Interviewer: The target is peptidyl-prolyl cis-trans isomerase C.

Target sequence: MSKAAARHILVATEAKCLDLKKQIENGTDFAELARKHSTCPSGKQGGALGTFGRGQMVPEFDQVVFSAPVGEVQMVQTQFGYHLVEVTHRAD

Starting minibinder: ESVEETLEEAYEEAKEEGYDEEAAREVLEWFRENLRRLRGQLRNRRSVRRMFYQMLLLVFPDSPPQRRRQR

Structure prediction before any mutation:
């Protein structure tokens, strides 16, 4: 039932994550920063993760994706590092 | 049994289970490049396999073999 689409940027440190978040808040394109700075292969596609259901992602990420306002960039820490996450679509 | 060997086993297992091979390879390489930072979390075979699949599904949610309903 619940489906979401999101994009993310994964970096190794909180400091880098906060710096990129500030740049986004100041108007820098999320997808450009993902391509330039994300350690994750999804960075090549602007950080896009496609569409997924509740429970598919790691718990910390899943919680944010299914609760955060669409279009707001959130910071979340997982066992993989620090993510900037933006839900681009959510259907209940 | 090194962490590197266990990561390679997880990669091969994912391929045998039908996950997208290119996706699994990119995840394997991601772990190799980040291994120093992650080593404290990659303590045993079970945790390595779990984290491998969690990363694979996080980044490539379409990587699992597609299940089809019988028609």
């Amino acid at each position: 039932m619940s489906k979401a689409a999101a994009r993310h940027i994964l970096v190794a440190t909180e400091a880098k994550c906060l710096d990129l978040k500030k740049q986004i808040e100041n108007g820098t394109d999320f997808a450009e920063l993902a391509r330039k700075h994300s350690t994750c292969p999804s960075g090549k596609q602007g950080g896009a993760l496609g569409t997924f259901g509740r429970g598919q992602m790691v718990p910390e990420f899943d919680q944010v994706v299914f609760s955060a306002p669409v279009g707001e960039v959130q910071m979340v820490q997982t066992q993989f590092g620090y993510h900037l996450v933006e839900v681009t679509h959510r259907a209940d | 049994e090194s962490v590197e060997e266990t990561l390679e086993e997880a990669y091969e297992e994912a391929k045998e289970e039908g996950y997208d091979e290119e996706a699994a390879r990119e995840v394997l390489e991601w772990f190799r490049e980040n291994l120093r930072r992650l080593r404290g979390q990659l303590r045993n075979r079970r945790s390595v396999r779990r984290m491998f699949y969690q990363m694979l599904l996080l980044v490539f949610p379409d990587s699992p073999p597609q299940r089809r309903r019988q028609r």

Designer: All structures and binding changes here are computed predictions, not laboratory measurements.

Interviewer: The first candidate is p.Val59Ala, in the binder's third helix, where valine touches the target's Cys40, Pro41 and Ser42. Does it weaken or strengthen the association?

Designer: It is predicted to strengthen it, and becomes the baseline. Alanine keeps only the Pro41 contact, but binder Met55 now reaches target Cys40, and binder Leu58 reaches target His8. The smaller side chain may let the helix settle closer.

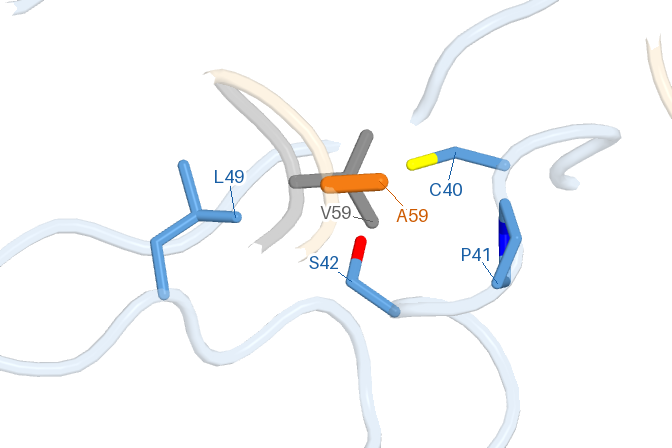
Binder swap p.Val59Ala (old side chain gray, new orange) beside target Cys40, Pro41, Ser42 and Leu49 (blue). Here and below, any dashes link polar atoms that lie close in one sampled model; the text counts only contacts that most of the models share.

Interviewer: Next come p.Leu57Arg and p.Ala59Val. Leu57 grazes target Gln56 and Met57, and Ala59 rests on target Pro41. Is this a better binder than the baseline?

Designer: No, it is predicted to be poorer. Arginine remains peripheral, valine regains target Cys40, and binder Pro61 meets target Phe52. Undoing the earlier swap could explain the loss, though arginine may contribute.

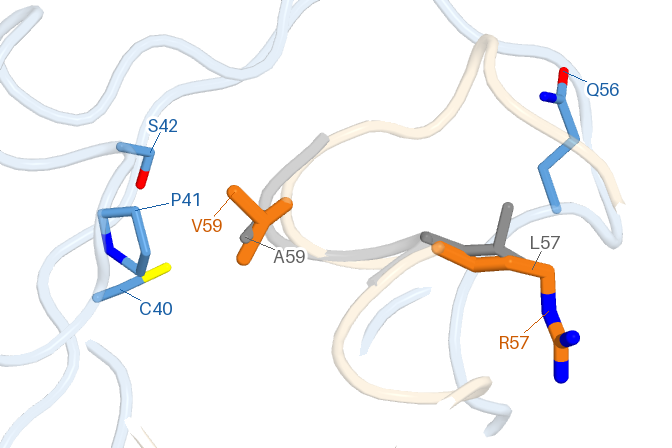
Swaps p.Leu57Arg and p.Ala59Val with target Cys40, Pro41, Ser42 and Gln56.

Interviewer: In the binder's second helix, Glu26 lies against target Pro41 and forms a salt bridge with Lys44. Can p.Glu26Phe be regarded as beneficial?

Designer: No, it is predicted to be severely detrimental, with no reliable docking arrangement. Phenylalanine cannot pair with lysine's positive charge, and its ring may be too bulky here.

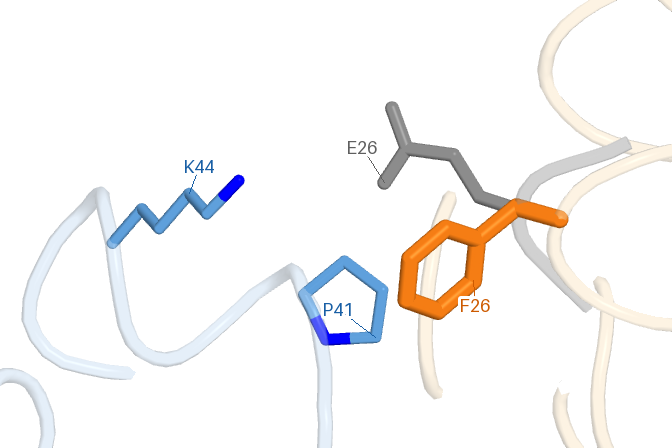
Swap p.Glu26Phe with target Pro41 and Lys44.

Interviewer: Take p.Leu57Gln with p.Leu58Arg. Leu57 is marginal, while Leu58 sits against target His8, Met57, Phe61 and Phe80. True or false: this candidate and the baseline bind about equally?

Designer: False; predicted binding is far worse, and the binder's placement becomes uncertain. Pushing a charge into that largely hydrophobic pocket is the likelier cause, although the swaps are not separated.

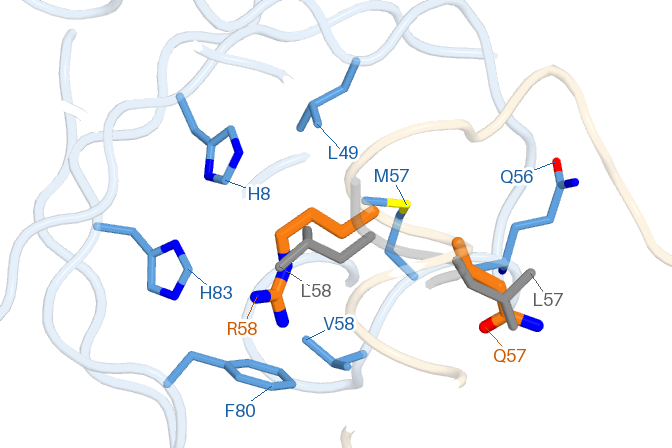
Swaps p.Leu57Gln and p.Leu58Arg with target His8, Met57, Phe80 and His83.

Interviewer: Now p.Arg37Asn with p.Gln54Leu. Arg37 contacts target Ala12 and hydrogen-bonds to the Phe80 backbone. Gln54 touches target Val58 and Phe80 and hydrogen-bonds to Gln79. Does the pair enhance binding?

Designer: No, it sharply reduces predicted binding. Asparagine only brushes Ala12, while leucine keeps the packing but cannot bond to Gln79. Binder Trp30 gains target Pro41, which apparently does not make up for the lost hydrogen bonds.

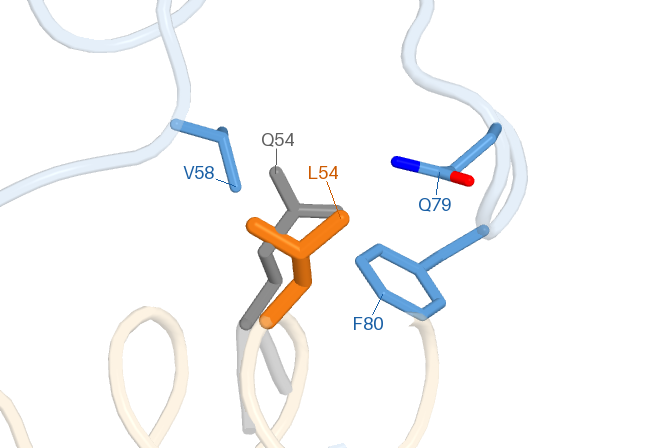
Swap p.Gln54Leu with target Val58, Gln79 and Phe80.

Interviewer: Arg50, in the binder's third helix, hydrogen-bonds to target Gln79. Does p.Arg50Ser make a stronger binder or a weaker one?

Designer: A weaker one, in the prediction. Serine makes no lasting contact with the target. It can form hydrogen bonds, but is probably too short to span this gap.

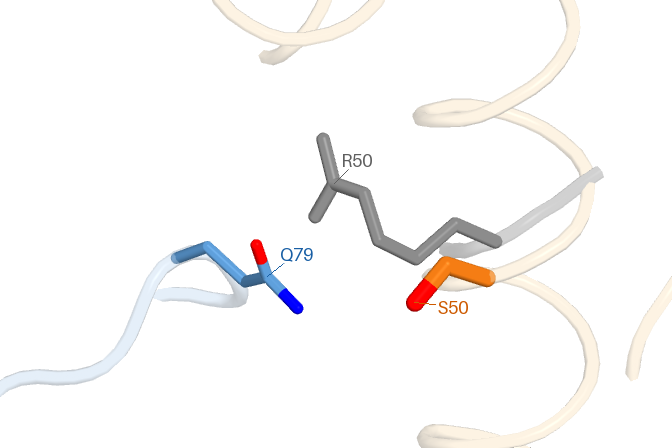
Swap p.Arg50Ser with target Gln79.

Interviewer: Consider p.Leu57Ser with p.Leu58Ala, replacing the peripheral leucine and its neighbor in the pocket by target Met57, Phe61 and Phe80. Does that weaken or strengthen the association?

Designer: It is predicted to weaken it greatly, leaving no trustworthy complex. Alanine would leave the pocket underfilled, and serine favors helices less than leucine does, so both may matter.

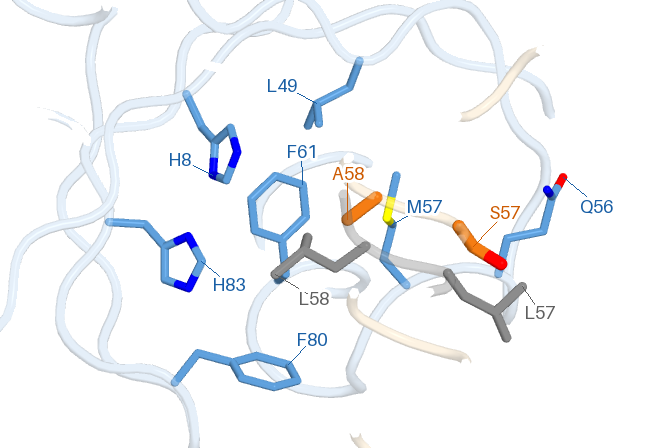
Swaps p.Leu57Ser and p.Leu58Ala with target His8, Met57, Phe61 and Phe80.

Interviewer: Then p.Gly40Arg with p.Pro61Ala. Binder Gly40, in the second helix, has no persistent contact; Pro61, in the loop after the third, skims target Leu49, Gln56 and Met57. Is this the better binder?

Designer: No, it is expected to be poorer. Arginine finds no partner, and alanine settles on Leu49. Binder Phe31, Leu58 and Asp62 pick up target Phe80, His83 and Gly50, respectively, but binder Gln41 and Gln54 lose their hydrogen bonds to target Gln79. The binder may be shifting away from that residue.

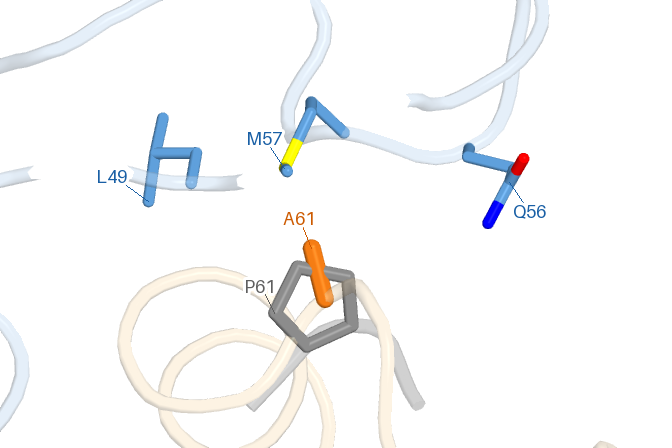
Swap p.Pro61Ala with target Leu49, Gln56 and Met57.

Interviewer: What about p.Arg37Tyr alone, replacing the arginine that meets target Ala12 and the Phe80 backbone? Is it beneficial?

Designer: No, it is computed to be detrimental. Tyrosine still touches Ala12, but the backbone hydrogen bond disappears. As with asparagine, this suggests that the site wants arginine's long, flexible donor.

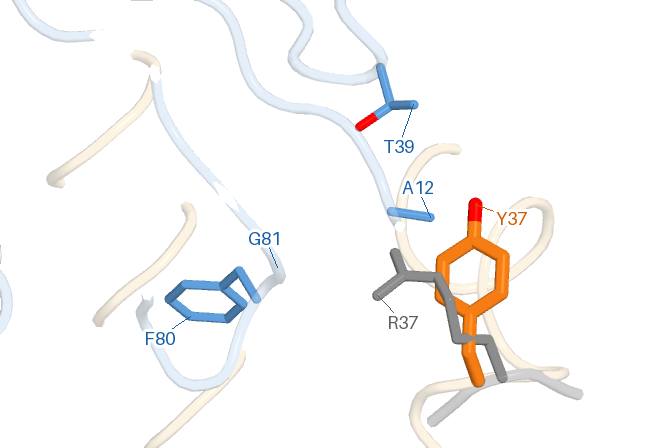
Swap p.Arg37Tyr with target Ala12, Thr39, Phe80 and Gly81.

Interviewer: Next are p.Glu26Asp and p.Met55Phe. Glu26 meets target Pro41 and Lys44, and Met55, in the third helix, lies on target Cys40 and Phe80. I claim binding stays about equal. True or false?

Designer: False; predicted binding is far better, and this pair joins the baseline. Aspartate keeps the packing and salt bridge. Phenylalanine adds target Leu10 and Pro41, while binder Leu58 loses target His8 and binder Ala59 loses Pro41. The ring plausibly fills the hydrophobic surface better, though aspartate may share the credit.

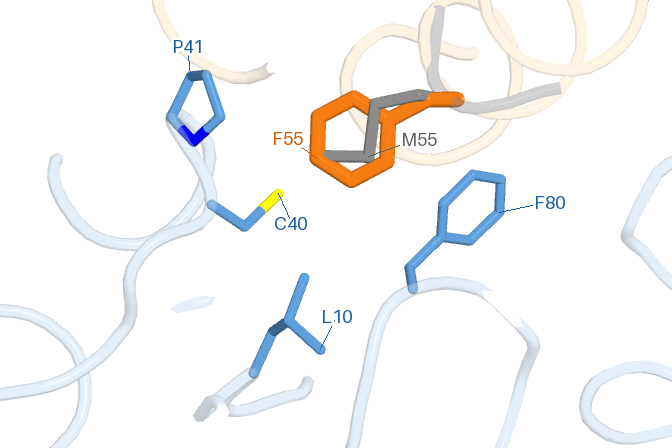
Swap p.Met55Phe with target Leu10, Cys40, Pro41 and Phe80.

Interviewer: Now p.Asp26Tyr with p.Gln41Leu. Asp26 touches target Pro41 and pairs with Lys44; binder Gln41, in the second helix, contacts target Gln79 and hydrogen-bonds to its backbone. Do they enhance binding?

Designer: No, predicted binding falls steeply. Tyrosine stays on Pro41 and leucine on Gln79, but the salt bridge and hydrogen bond are gone. Binder Leu58 and Ala59 recover their earlier contacts. The result resembles that of phenylalanine at 26, which casts suspicion on the aromatic ring.

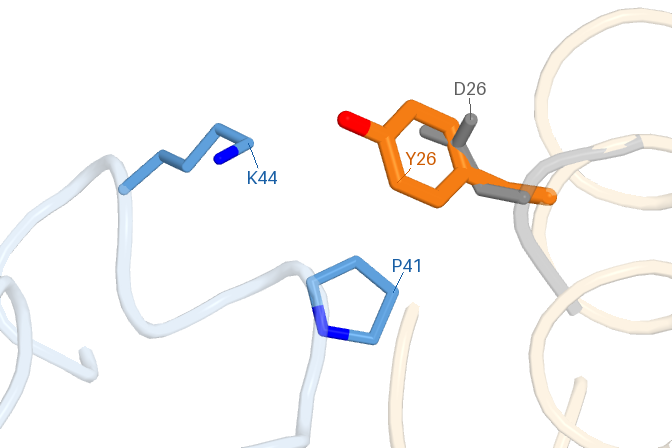
Swap p.Asp26Tyr with target Pro41 and Lys44.

Interviewer: The binder's loop residue Phe60 leans on target Pro41. Is p.Phe60Tyr stronger or weaker?

Designer: Neither; predicted binding is about equivalent, so the baseline keeps phenylalanine. Tyrosine also rests on Pro41, and its hydroxyl apparently adds little. Binder Leu58 touches target His8 and Ala59 touches Pro41 again, without evident benefit.

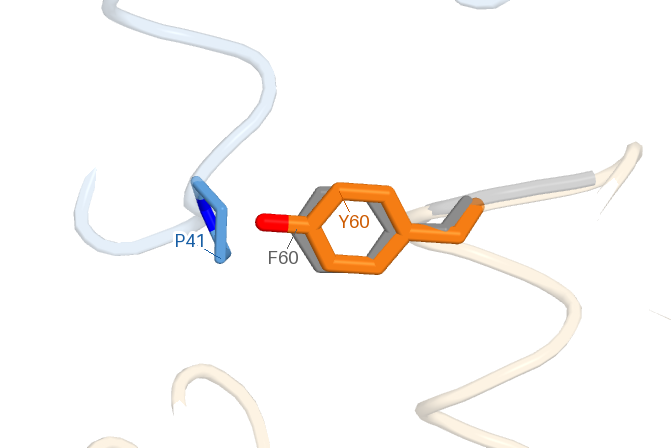
Swap p.Phe60Tyr with target Pro41.

Interviewer: Binder Phe55 sits among target Leu10, Cys40, Pro41 and Phe80. Does p.Phe55Asp weaken or strengthen the association?

Designer: It drastically weakens the modelled association, and no dependable binding position emerges. Aspartate probably leaves a cavity while burying a charge among nonpolar groups.

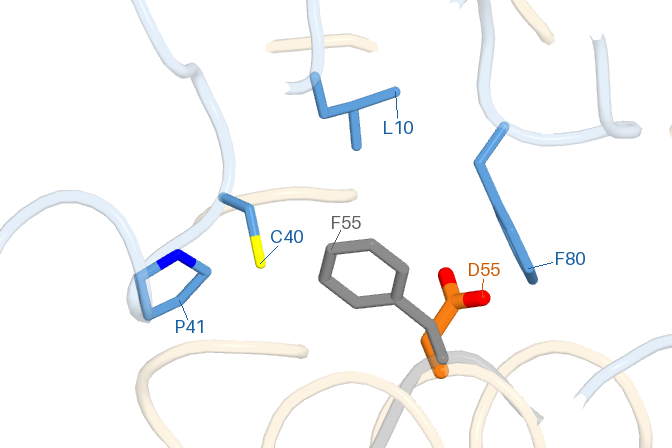
Swap p.Phe55Asp, overlaid on the earlier design's pose, with target Leu10, Cys40, Pro41 and Phe80.

Interviewer: Is p.Gln54His a better binder? That third-helix glutamine touches target Val58 and Phe80 and bonds to Gln79.

Designer: No, it is predicted to be poorer. Histidine retains all those interactions, hydrogen bond included, so the contacts do not explain the drop.

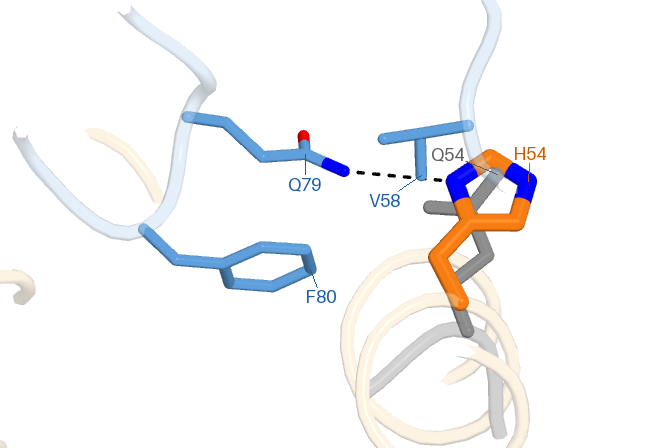
Swap p.Gln54His with target Val58, Gln79 and Phe80.

Interviewer: Take p.Phe55Met with p.Pro64Ile. Phe55 covers the patch from target Leu10 to Phe80, while Pro64, in the binder's tail, has no stable contact. Is the pair beneficial?

Designer: No, it is predicted to be highly detrimental. Methionine keeps target Cys40 and Phe80 but gives up Leu10 and Pro41, and isoleucine only grazes target Gln56. Binder Leu58 and Ala59 regain target His8 and Pro41. With Asp26 still present, this supports the ring's importance, though the tail swap clouds the comparison.

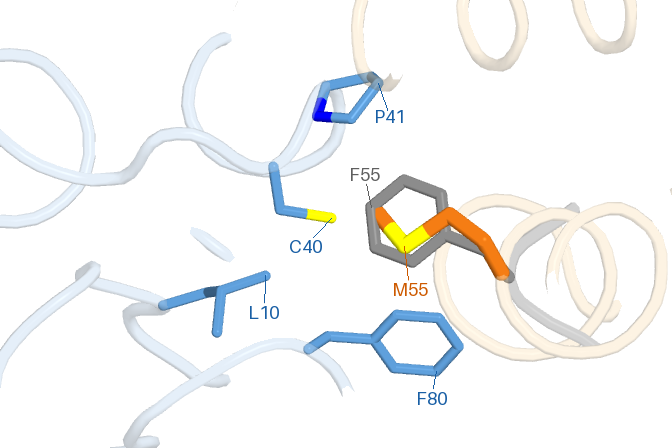
Swap p.Phe55Met with target Leu10, Cys40, Pro41 and Phe80.

Interviewer: Now p.Phe31Thr with p.Phe55Ile. Phe31, in the binder's second helix, lightly touches target Phe80, and Phe55 occupies that same hydrophobic patch. About equal binding: true or false?

Designer: False; it is computed to be much worse, without a convincing bound structure. Isoleucine is nonpolar but lacks the ring's reach, and threonine might disturb the binder's own packing. Either could be responsible.

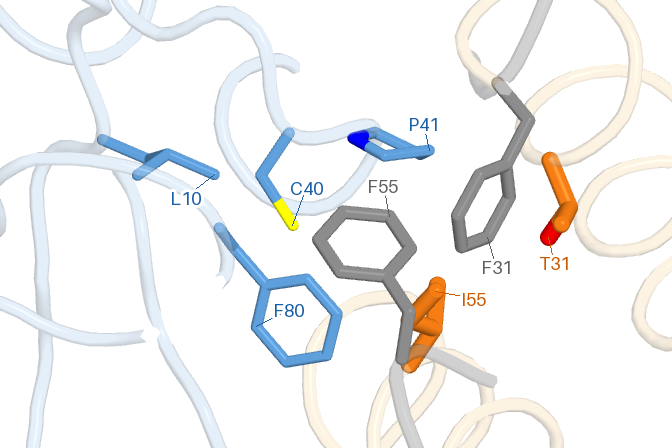
Swaps p.Phe31Thr and p.Phe55Ile with target Leu10, Cys40, Pro41 and Phe80.

Interviewer: Here p.Gln41Leu comes with p.Asp62Glu. Gln41 contacts target Gln79 and bonds to its backbone; Asp62, in the binder's loop, holds no regular contact. Do they enhance binding?

Designer: Yes, they enhance predicted binding, and both enter the baseline. Leucine keeps the Gln79 packing without the hydrogen bond. Glutamate, longer by a methylene, reaches target Gly50 and hydrogen-bonds to the Thr51 backbone. That new anchor may explain the gain, though its effect is not isolated. Leucine's presence here also points to Tyr26 as the main trouble in their earlier pairing.

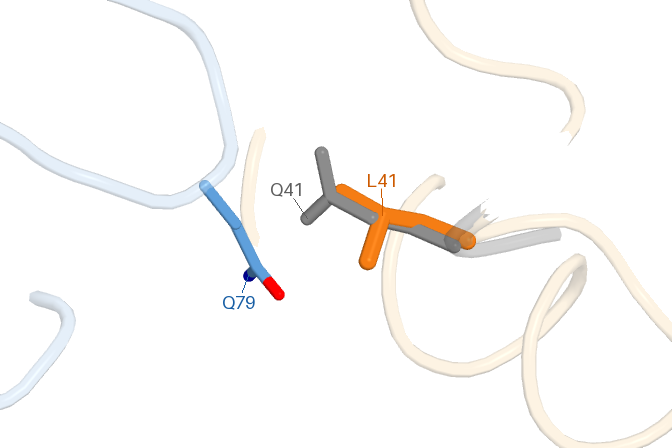
Swap p.Gln41Leu with target Gln79.

Interviewer: Consider p.Phe31Leu with p.Leu57Phe. Phe31 brushes target Phe80, and Leu57 brushes target Gln56 and Met57. Stronger or weaker?

Designer: Weaker, according to the prediction. Leu31 loses touch with the target, and Phe57 stays marginal. Binder Leu58 trades target His83 for His8, while Ala59 regains target Pro41. These small changes offer no clear explanation.

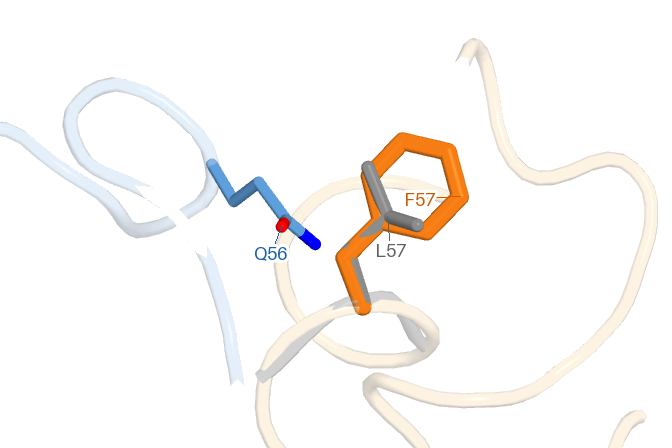
Swap p.Leu57Phe with target Gln56.

Interviewer: Which design comes out best overall?

Designer: The one carrying p.Glu26Asp, p.Gln41Leu, p.Met55Phe, p.Val59Ala and p.Asp62Glu. It is predicted to bind far better than the starting design, with a confidently modelled interface.

Final sequence: ESVEETLEEAYEEAKEEGYDEEAARDVLEWFRENLRRLRGLLRNRRSVRRMFYQFLLLAFPESPPQRRRQR

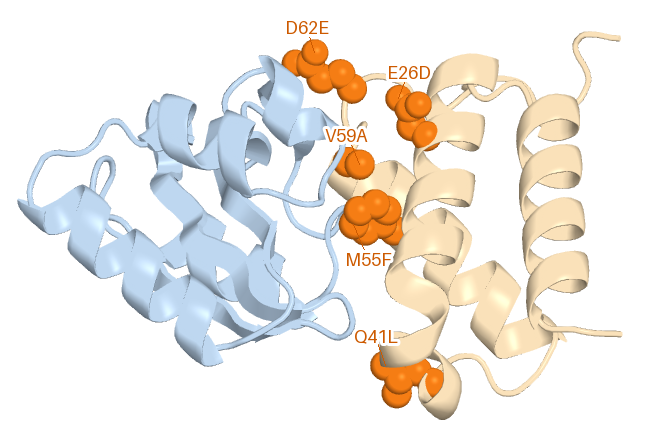
The final complex, with the target pale blue, the binder pale orange and side chains that differ from the start as orange spheres.

Interviewer: What does this target want from a binder?

Designer: The predictions favor a well-filled hydrophobic center: binder Phe55 against target Leu10, Cys40, Pro41 and Phe80, and binder Leu58 against target Met57, Phe61, Phe80 and His83. Binder Trp30 packs on target Leu10, Thr39 and Phe80 and hydrogen-bonds to Thr39, while binder Met51 lies on Gln79 and Phe80, though neither is varied here.

Around that center they favor polar side chains with reach: binder Arg37 to the target's Phe80 backbone, Arg50 and Gln54 to its Gln79, and probably Glu62 to its Thr51 backbone. Binder position 26 does best with an acid, although the final model no longer shows the salt bridge to target Lys44. Position 59 prefers alanine to valine, 41 accommodates leucine, and 60 accepts phenylalanine or tyrosine.

They argue against charged or smaller side chains at binder positions 55 and 58, aromatic rings at 26, and giving up the hydrogen bonds from 37, 50 and 54, with the caution that several of these lessons rest on paired swaps.